FKBP15-1 from Arabidopsis thaliana is a peptidyl-prolyl cis-trans isomerase, an enzyme that speeds rotation about the peptide bond preceding proline. Its FKBP-type domain was the target here, and the site was a pocket lined with aromatic and aliphatic side chains, together with a neighbouring proline-rich loop.

Target sequence: GDKIKVHYRGKLTDGTVFDSSFERGDPIEFELGTGQVIPGWDQGLLGACVGEKRKLKIPSKLGYGDNGSPPKIPGGATLIFDTELVAVN

Starting binder, a 116-residue nanobody: QLQLVESGGGLVQAGGSMRLSCAASGSISTYTMGWHRQAPGKQRELVAAILDDSTYYDDSVKGRFTISRDNTKNTVYLQMNSLKVEDTAVYYCARDENSPFLREYWGQGTQVTVSS

A model of the two together, with the target as the first chain:
Amino acid sequence: GDKIKVHYRGKLTDGTVFDSSFERGDPIEFELGTGQVIPGWDQGLLGACVGEKRKLKIPSKLGYGDNGSPPKIPGGATLIFDTELVAVN
Amino acid sequence: QLQLVESGGGLVQAGGSMRLSCAASGSISTYTMGWHRQAPGKQRELVAAILDDSTYYDDSVKGRFTISRDNTKNTVYLQMNSLKVEDTAVYYCARDENSPFLREYWGQGTQVTVSS
Repeated sequence: GDKIKVHYRGKLTDGTVFDSSFERGDPIEFELGTGQVIPGWDQGLLGACVGEKRKLKIPSKLGYGDNGSPPKIPGGATLIFDTELVAVN
Repeated sequence: QLQLVESGGGLVQAGGSMRLSCAASGSISTYTMGWHRQAPGKQRELVAAILDDSTYYDDSVKGRFTISRDNTKNTVYLQMNSLKVEDTAVYYCARDENSPFLREYWGQGTQVTVSS
């Protein structure tokens, strides 16, 4: 239930980057564990500390499923996120 | 709250063309915008989507449908050519939050009926 700020870079398994907060300069903010984000994030960031970097390899069942989020994320895709926890509020 | 309002639907003969519009009450320029459809007795399915210069089309509509947008008017379009009876459905406009978020905003839909 904690509100956290996270920097991230998202890639497909072939290395194609589909999103990054680093280029925007602002971390995203959300309430962890509440379904605001894909399940792989809610699960994968549990217990992270400020300053901690995590690489999340998220199977499609915990990501965007068989449908994906086209055009950037195809259906069935495994997602790789490099994350850095910036703040906990 | 963001509102999405579809227009342009109606009755058209097979082989004909129709253009749908989706007016948004706020900015669309940085978001994935999509058109979905739901035929009677079927689940809602993604038909087309656009993010920046990238587009997606379901195989059933490739070469016949074109998604586009005008960011200055906060409006998304779906040009539908060579319409088939199978394209009959309620068409919904949607705006997705980008990854990793799951939130979507939906319009109320516009009916498209293709007669033989």

Numbering runs sequentially along each chain and follows no antibody scheme. All structures and binding outcomes here were computed, and none was measured.

In the starting model, the binder's CDR3 laid S99, P100, F101 and L102 into the pocket around the target's Y8, I28, V37, I38, W41 and Y64. The binder's L51, S54 and Y56 in CDR2, with framework residue L46, met the target loop carrying P70, P71 and K72. Each variant was made from the best design so far, called the template, and ranked against it.

## Variant 1: T32->R and I50->F

The binder's T32, in CDR1, grazed the target's P70 and P71, while I50, in CDR2, just reached P71. With both swapped, the design ranked far worse. It could not be placed reliably on the target, so its contacts were unknown. Larger side chains may have crowded the target loop, though either swap could have been responsible.

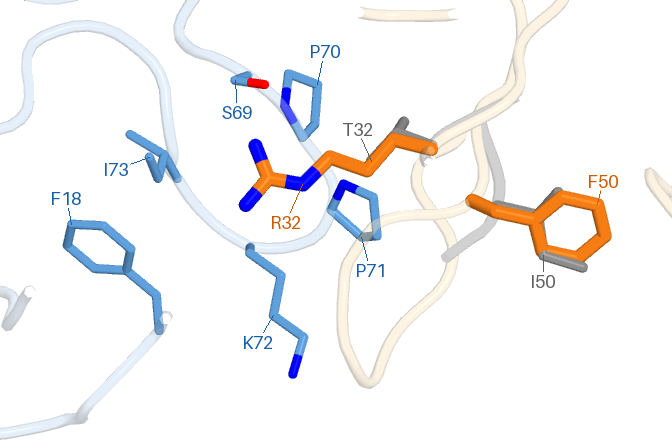
T32->R and I50->F laid onto the template's pose near target residues F18 and S69 to I73, with old side chains gray, new ones orange and target residues blue. Only one of the repeated predictions is pictured each time, with dashes for its possible hydrogen bonds; some don't hold up in repeat predictions, and the text doesn't count them.

## Variant 2: P100->Y

P100 in CDR3 nestled against the target's Y8, I28, V37 and W41, and its backbone hydrogen-bonded to I38 and Y64. Tyrosine here was predicted to destabilize the complex severely. No dependable binding geometry emerged. The pocket's aromatic lining might seem to invite another aromatic ring, but tyrosine probably fitted poorly in a space that suited compact proline.

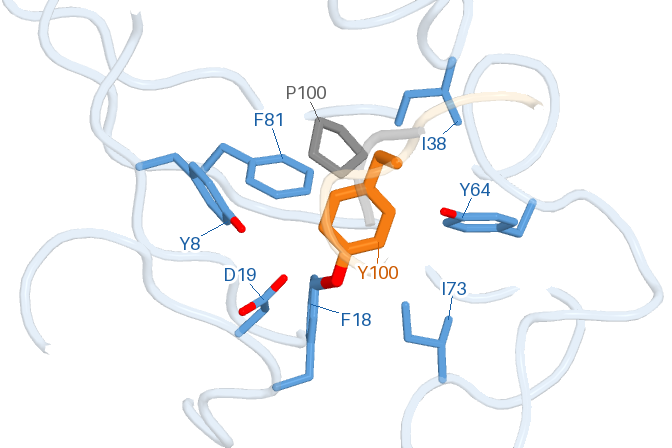
P100->Y among target residues including Y8, F18, I38, Y64 and F81.

## Variant 3: Y56->V

In CDR2, Y56 rested against the target's P70 and P71. Swapping it for valine was expected to reduce affinity, and the binder's placement became uncertain. Aromatic faces stack well against proline rings, and a short, branched valine likely could not cover the same surface.

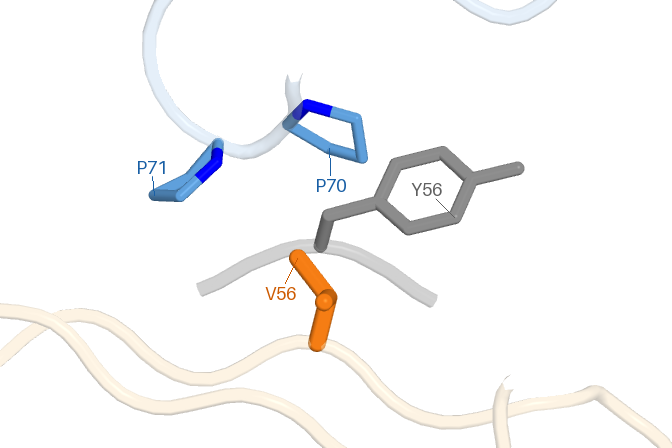
Y56->V beside the target's P70 and P71.

## Variant 4: Y56->R and S99->G

This variant replaced the binder's Y56, the partner of target P70 and P71, along with S99 in CDR3. The serine hydrogen-bonded to the target's D19, touched Y64 and made a backbone hydrogen bond to Y8. The pair ranked far worse and gave no trustworthy model of the complex. Lost aromatic stacking and a looser CDR3 were both plausible causes.

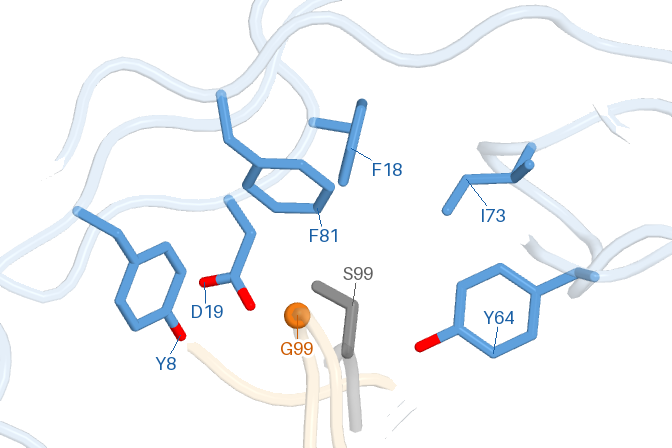
S99->G with the target's Y8, F18, D19, Y64, I73 and F81.

## Variant 5: P100->F

Phenylalanine replaced the binder's P100, which sat among the target's Y8, I28, V37 and W41. The result was far inferior by the score, with no settled position on the target. Since phenylalanine lacks tyrosine's hydroxyl, that polar group was unlikely to explain variant 2. Both swaps added bulk and removed proline's backbone constraint.

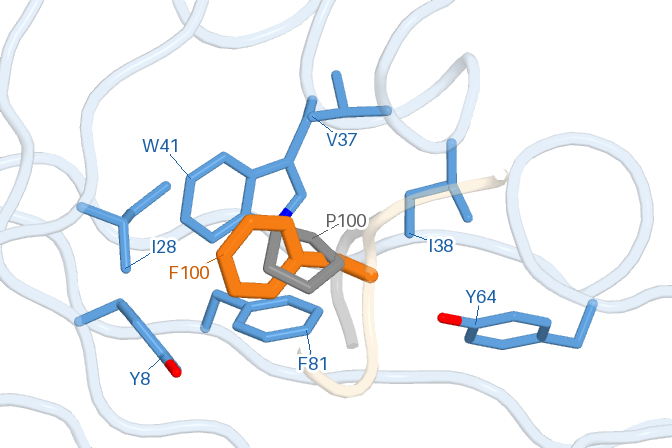
P100->F with target residues including Y8, I28, V37, W41 and Y64.

## Variant 6: T32->H and S99->Y

The binder's T32 lay at the edge of target P70 and P71, and its S99 engaged target Y8, D19 and Y64. Together, these swaps were expected to hurt binding.

Even so, H32 hydrogen-bonded to the backbone of target P70. Y99 kept the backbone bond to target Y8, hydrogen-bonded to S69 and spread across F18, D19, Y64, S69, K72 and I73. The binder's P100 also gained packing against target I38. These added contacts did not explain the lower rank.

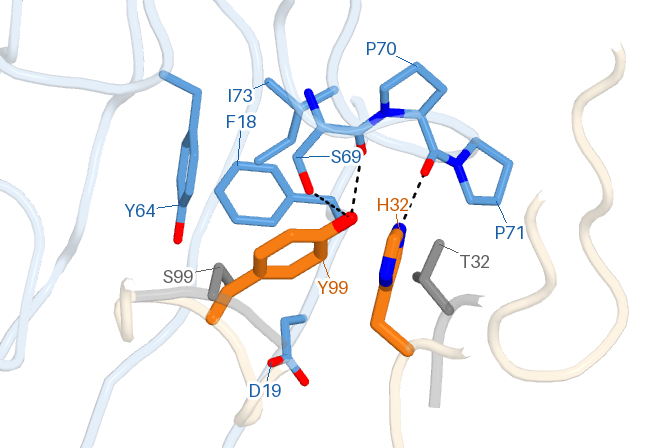
S99->Y and T32->H near target residues including F18, D19, Y64, S69 and P70.

## Variant 7: S99->Y

Here the binder's S99, next to target Y8, D19 and Y64, was swapped alone. The variant ranked about level with the template and was not kept. Y99 packed as broadly as before and retained the backbone bond to target Y8, but made no hydrogen bonds to S69. Extra packing may have offset the loss of serine's bond to target D19. With tyrosine tolerated alone, H32 looked like the liability in variant 6, at least in that pairing.

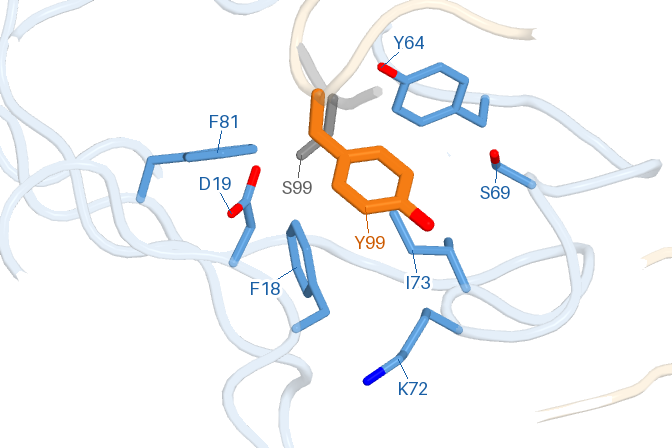
S99->Y with target residues including F18, D19, Y64, S69, K72 and I73.

## Variant 8: S54->V and F101->G

S54 in CDR2 touched the target's P71. F101 in CDR3 lay against the target's I28, F30 and V37 and made a backbone hydrogen bond to Y64. Predicted binding was essentially unchanged, and the template stayed.

G101 lost the ring's packing but kept the backbone bond, while V54 reached target P71 and K72. Elsewhere, the binder's T30, S99 and P100 picked up target R24, F18 and I38, respectively. Either the ring contributed little or these gains made up for it.

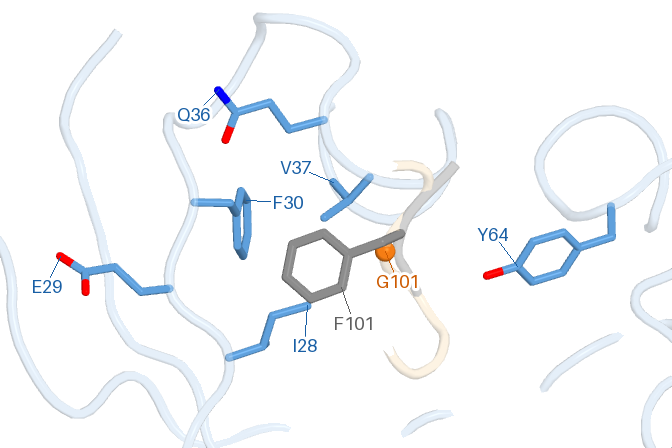
F101->G beside the target's I28, E29, F30, Q36, V37 and Y64.

## Variant 9: T32->V

The binder's T32, in glancing contact with target P70 and P71, became the similarly shaped but nonpolar valine. This was expected neither to help nor to hurt, and it was not carried forward. V32 packed against target P71 and K72, the binder's D96 hydrogen-bonded to target S69, and its S99 met target F18. However, the binder's Y56 lost touch with P71, so gains and losses may have cancelled.

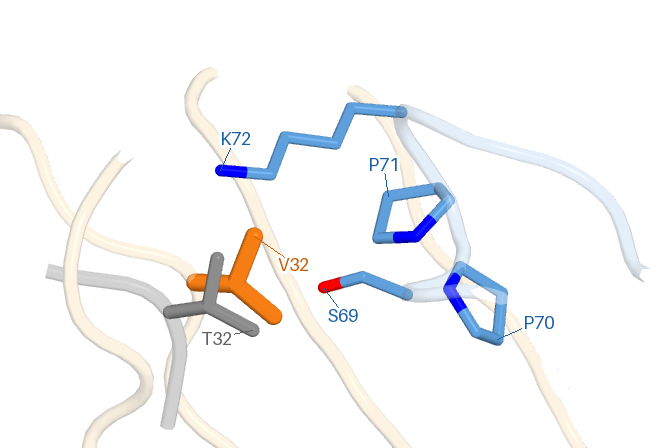
T32->V next to the target's S69, P70, P71 and K72.

## Variant 10: P100->A

Alanine trimmed away the ring that the binder's P100 pressed against target Y8, I28, V37 and W41. A large drop in affinity was predicted, and the binder found no convincing placement. Excess bulk could not be the cause this time, which suggested that proline's particular shape and restricted backbone mattered.

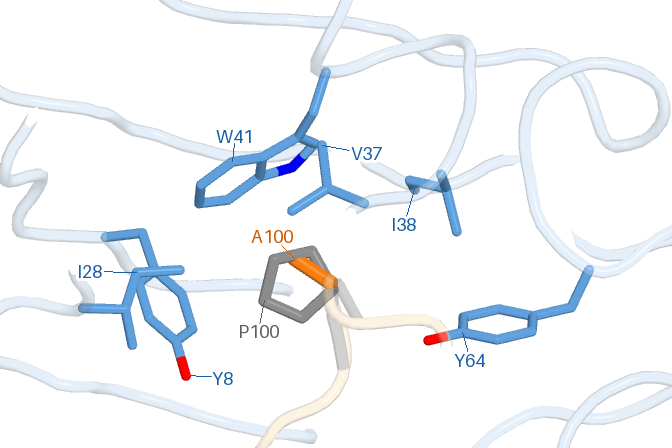
P100->A among the target's Y8, I28, V37, I38, W41 and Y64.

## Variant 11: I50->L and L102->G

The binder's I50 only brushed target P71. Its L102, in CDR3, packed against target V37, I38 and Y64 and shared a backbone-to-backbone hydrogen bond with Q36. The variant ranked about the same as the template, which was retained.

The binder shifted, however. L50 had no lasting contact, and the G102 backbone bonded to target Y64. The binder's T32 gained a hydrogen bond to target K72, and its L46 and A49 met P71, while its S54, Y56 and S99 lost their links to target P71, P70 and Y8, respectively. This rearrangement may have compensated for the missing leucine.

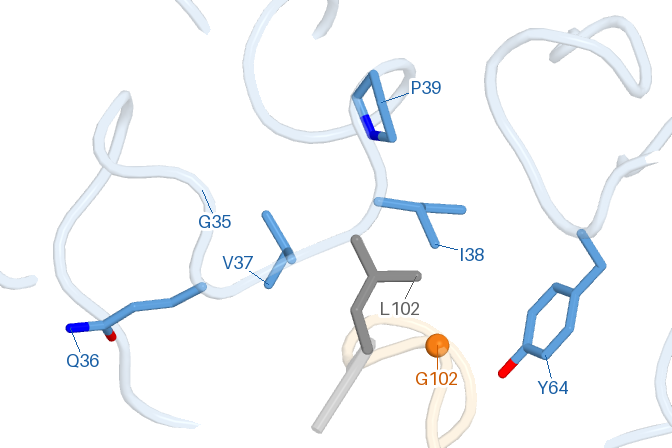
L102->G with the target's G35 to P39 and Y64.

## Variant 12: N98->D and L102->I

N98 in CDR3 lightly touched the target's D19 and Y64, while the binder's L102 lay along target Q36 to I38 and Y64. The double swap was inferior by the score, and its contacts could not be assigned with confidence. The new negative charge may have been repelled by target D19, or isoleucine's branching near the backbone may have disturbed the fit.

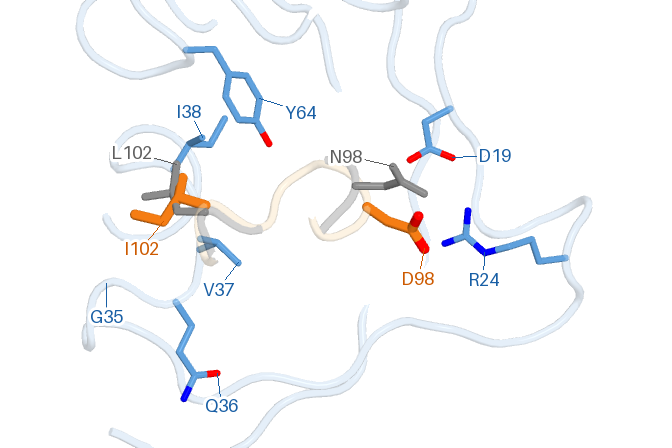
L102->I and N98->D near target residues including D19, R24, Q36, V37, I38 and Y64.

## Variant 13: P100->L

Leucine put a flexible aliphatic side chain where the binder's P100 met target Y8, I28, V37 and W41. It ranked far worse, leaving the arrangement of the complex unresolved. Hydrophobic character alone apparently could not stand in for the proline ring.

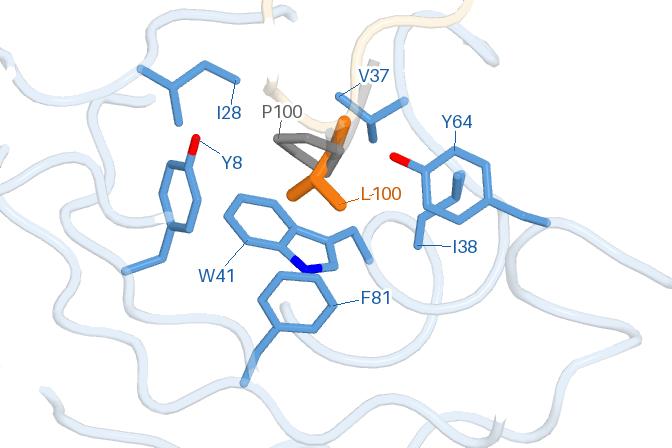
P100->L among target residues including Y8, I28, V37, W41 and F81.

## Variant 14: F101->S and L102->P

Between them, the binder's F101 and L102 covered target I28, F30, V37, I38 and Y64, with backbone bonds to Y64 and Q36. Swapping both was predicted to destabilize the complex greatly, and no reliable pose resulted. Each position had tolerated glycine in other pairings, so lost packing seemed an incomplete explanation. Proline lacks a backbone NH to offer target Q36 and may have bent the loop, although serine's share was not isolated.

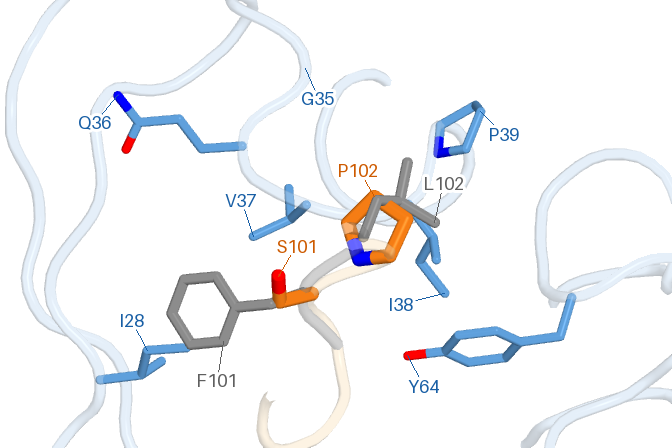
L102->P and F101->S beside the target's I28, G35 to P39 and Y64.

## Variant 15: T32->I and N98->P

Both binder residues sat at the fringe of the interface, T32 by target P70 and P71, and N98 by target D19 and Y64. This variant ranked better and became the template.

Contacts remained light: I32 skimmed target S69, P70 and P71, and P98 stayed by D19 and Y64. The binder's S99 gained packing against target F18. Proline may have stiffened CDR3 in a useful shape, and isoleucine may have suited the nonpolar target prolines, but neither swap could be credited alone.

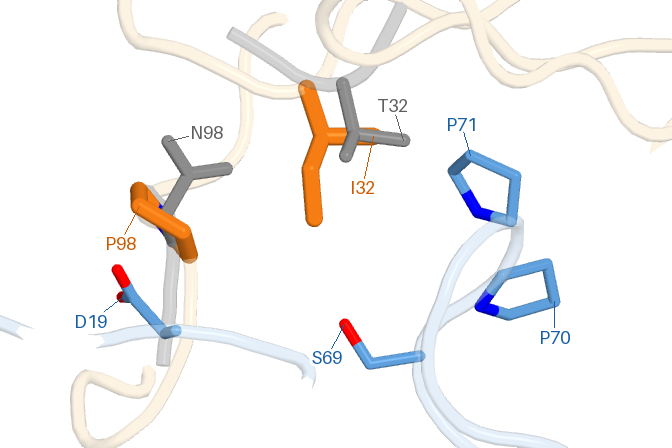
T32->I and N98->P with the target's D19, S69, P70 and P71.

## Variant 16: S99->G and P100->L

In the new template, the binder's S99 touched target F18 and Y64 and bonded through its backbone to Y8, while P100 still occupied the pocket. These swaps were expected to reduce affinity sharply, and the modelled placement was unreliable. P100->L had already done comparable harm alone, so losing the proline was probably enough, whatever glycine added.

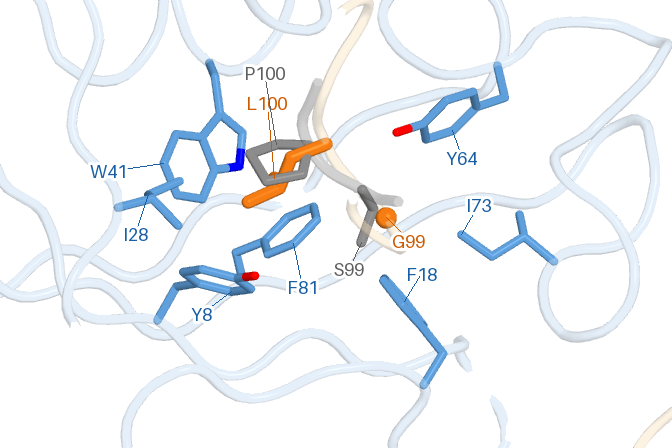
P100->L and S99->G among target residues including Y8, F18, I28, W41 and Y64.

## Variant 17: R103->G

R103 in the binder's CDR3 made no persistent contact with the target. Glycine here was far superior by the score, and the swap joined the template.

G103 made no stable contact either. The binder's S99 even lost its backbone bond to target Y8, and its P100 lost packing against target V37, so the contacts did not account for the gain. Glycine may have eased a turn in the loop, or removing a long, charged side chain may have helped.

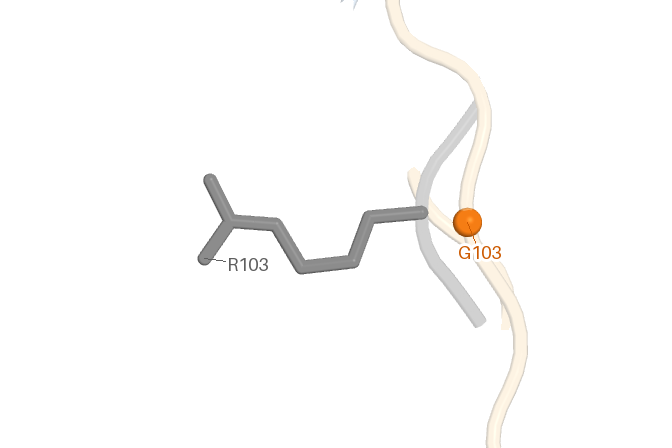
R103->G, with no target residue close enough to be drawn.

## Variant 18: D96->T

D96, near the start of the binder's CDR3, had no regular partner on the target. Threonine was expected to enhance affinity and was carried forward. T96 likewise formed no lasting target contact, so any benefit was presumably indirect, perhaps from removing a charge or from threonine's preference for an extended backbone.

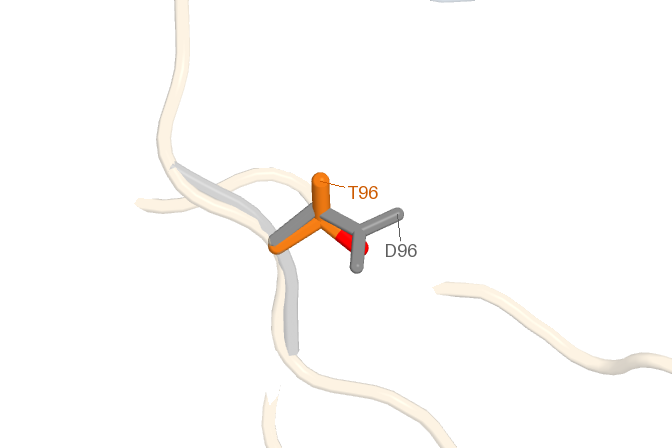
D96->T, with no target residue near enough to show.

## What the predictions favor

The best design combined T32->I, D96->T, N98->P and R103->G. It ranked far better than the start, and its interface was predicted with confidence.

Final sequence: QLQLVESGGGLVQAGGSMRLSCAASGSISTYIMGWHRQAPGKQRELVAAILDDSTYYDDSVKGRFTISRDNTKNTVYLQMNSLKVEDTAVYYCARTEPSPFLGEYWGQGTQVTVSS

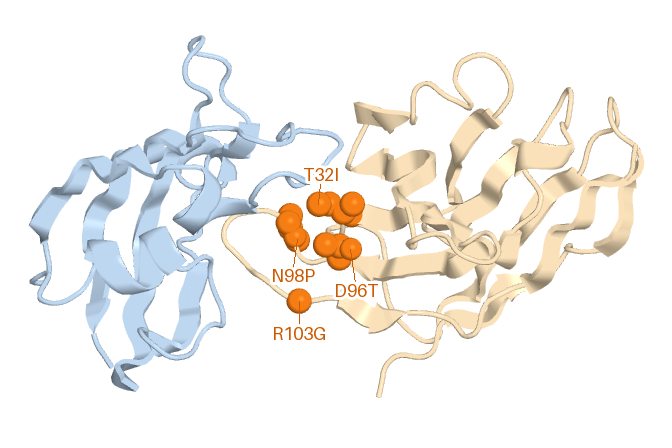
The whole final complex, with the target pale blue, the binder pale orange and the side chains that differ from the start as orange spheres.

Above all, the predictions favored proline at binder position 100, packed against target Y8, I28 and W41, with backbone hydrogen bonds to I38 and Y64. Its neighbours were more forgiving. Position 99 accepted serine or tyrosine against target F18 and Y64. The binder's F101 and L102 supplied hydrophobic packing and backbone bonds, although each could become glycine in a paired swap with little change in rank.

At the target's P70 to K72 loop, the models favored an aromatic side chain at binder position 56, accompanied by L46, L51 and S54. The final model also had a salt bridge from the binder's D52 to target K72. Binder position 32 did best with threonine, valine or isoleucine, while variants carrying histidine or arginine there ranked lower.

The swaps to avoid were those that replaced the binder's P100 or removed the ring of Y56, along with the pairs N98->D with L102->I and F101->S with L102->P. The predicted gains came from keeping the pocket and loop contact residues in place and changing positions with little or no target contact: isoleucine at 32 together with proline at 98, and small, uncharged residues at 96 and 103.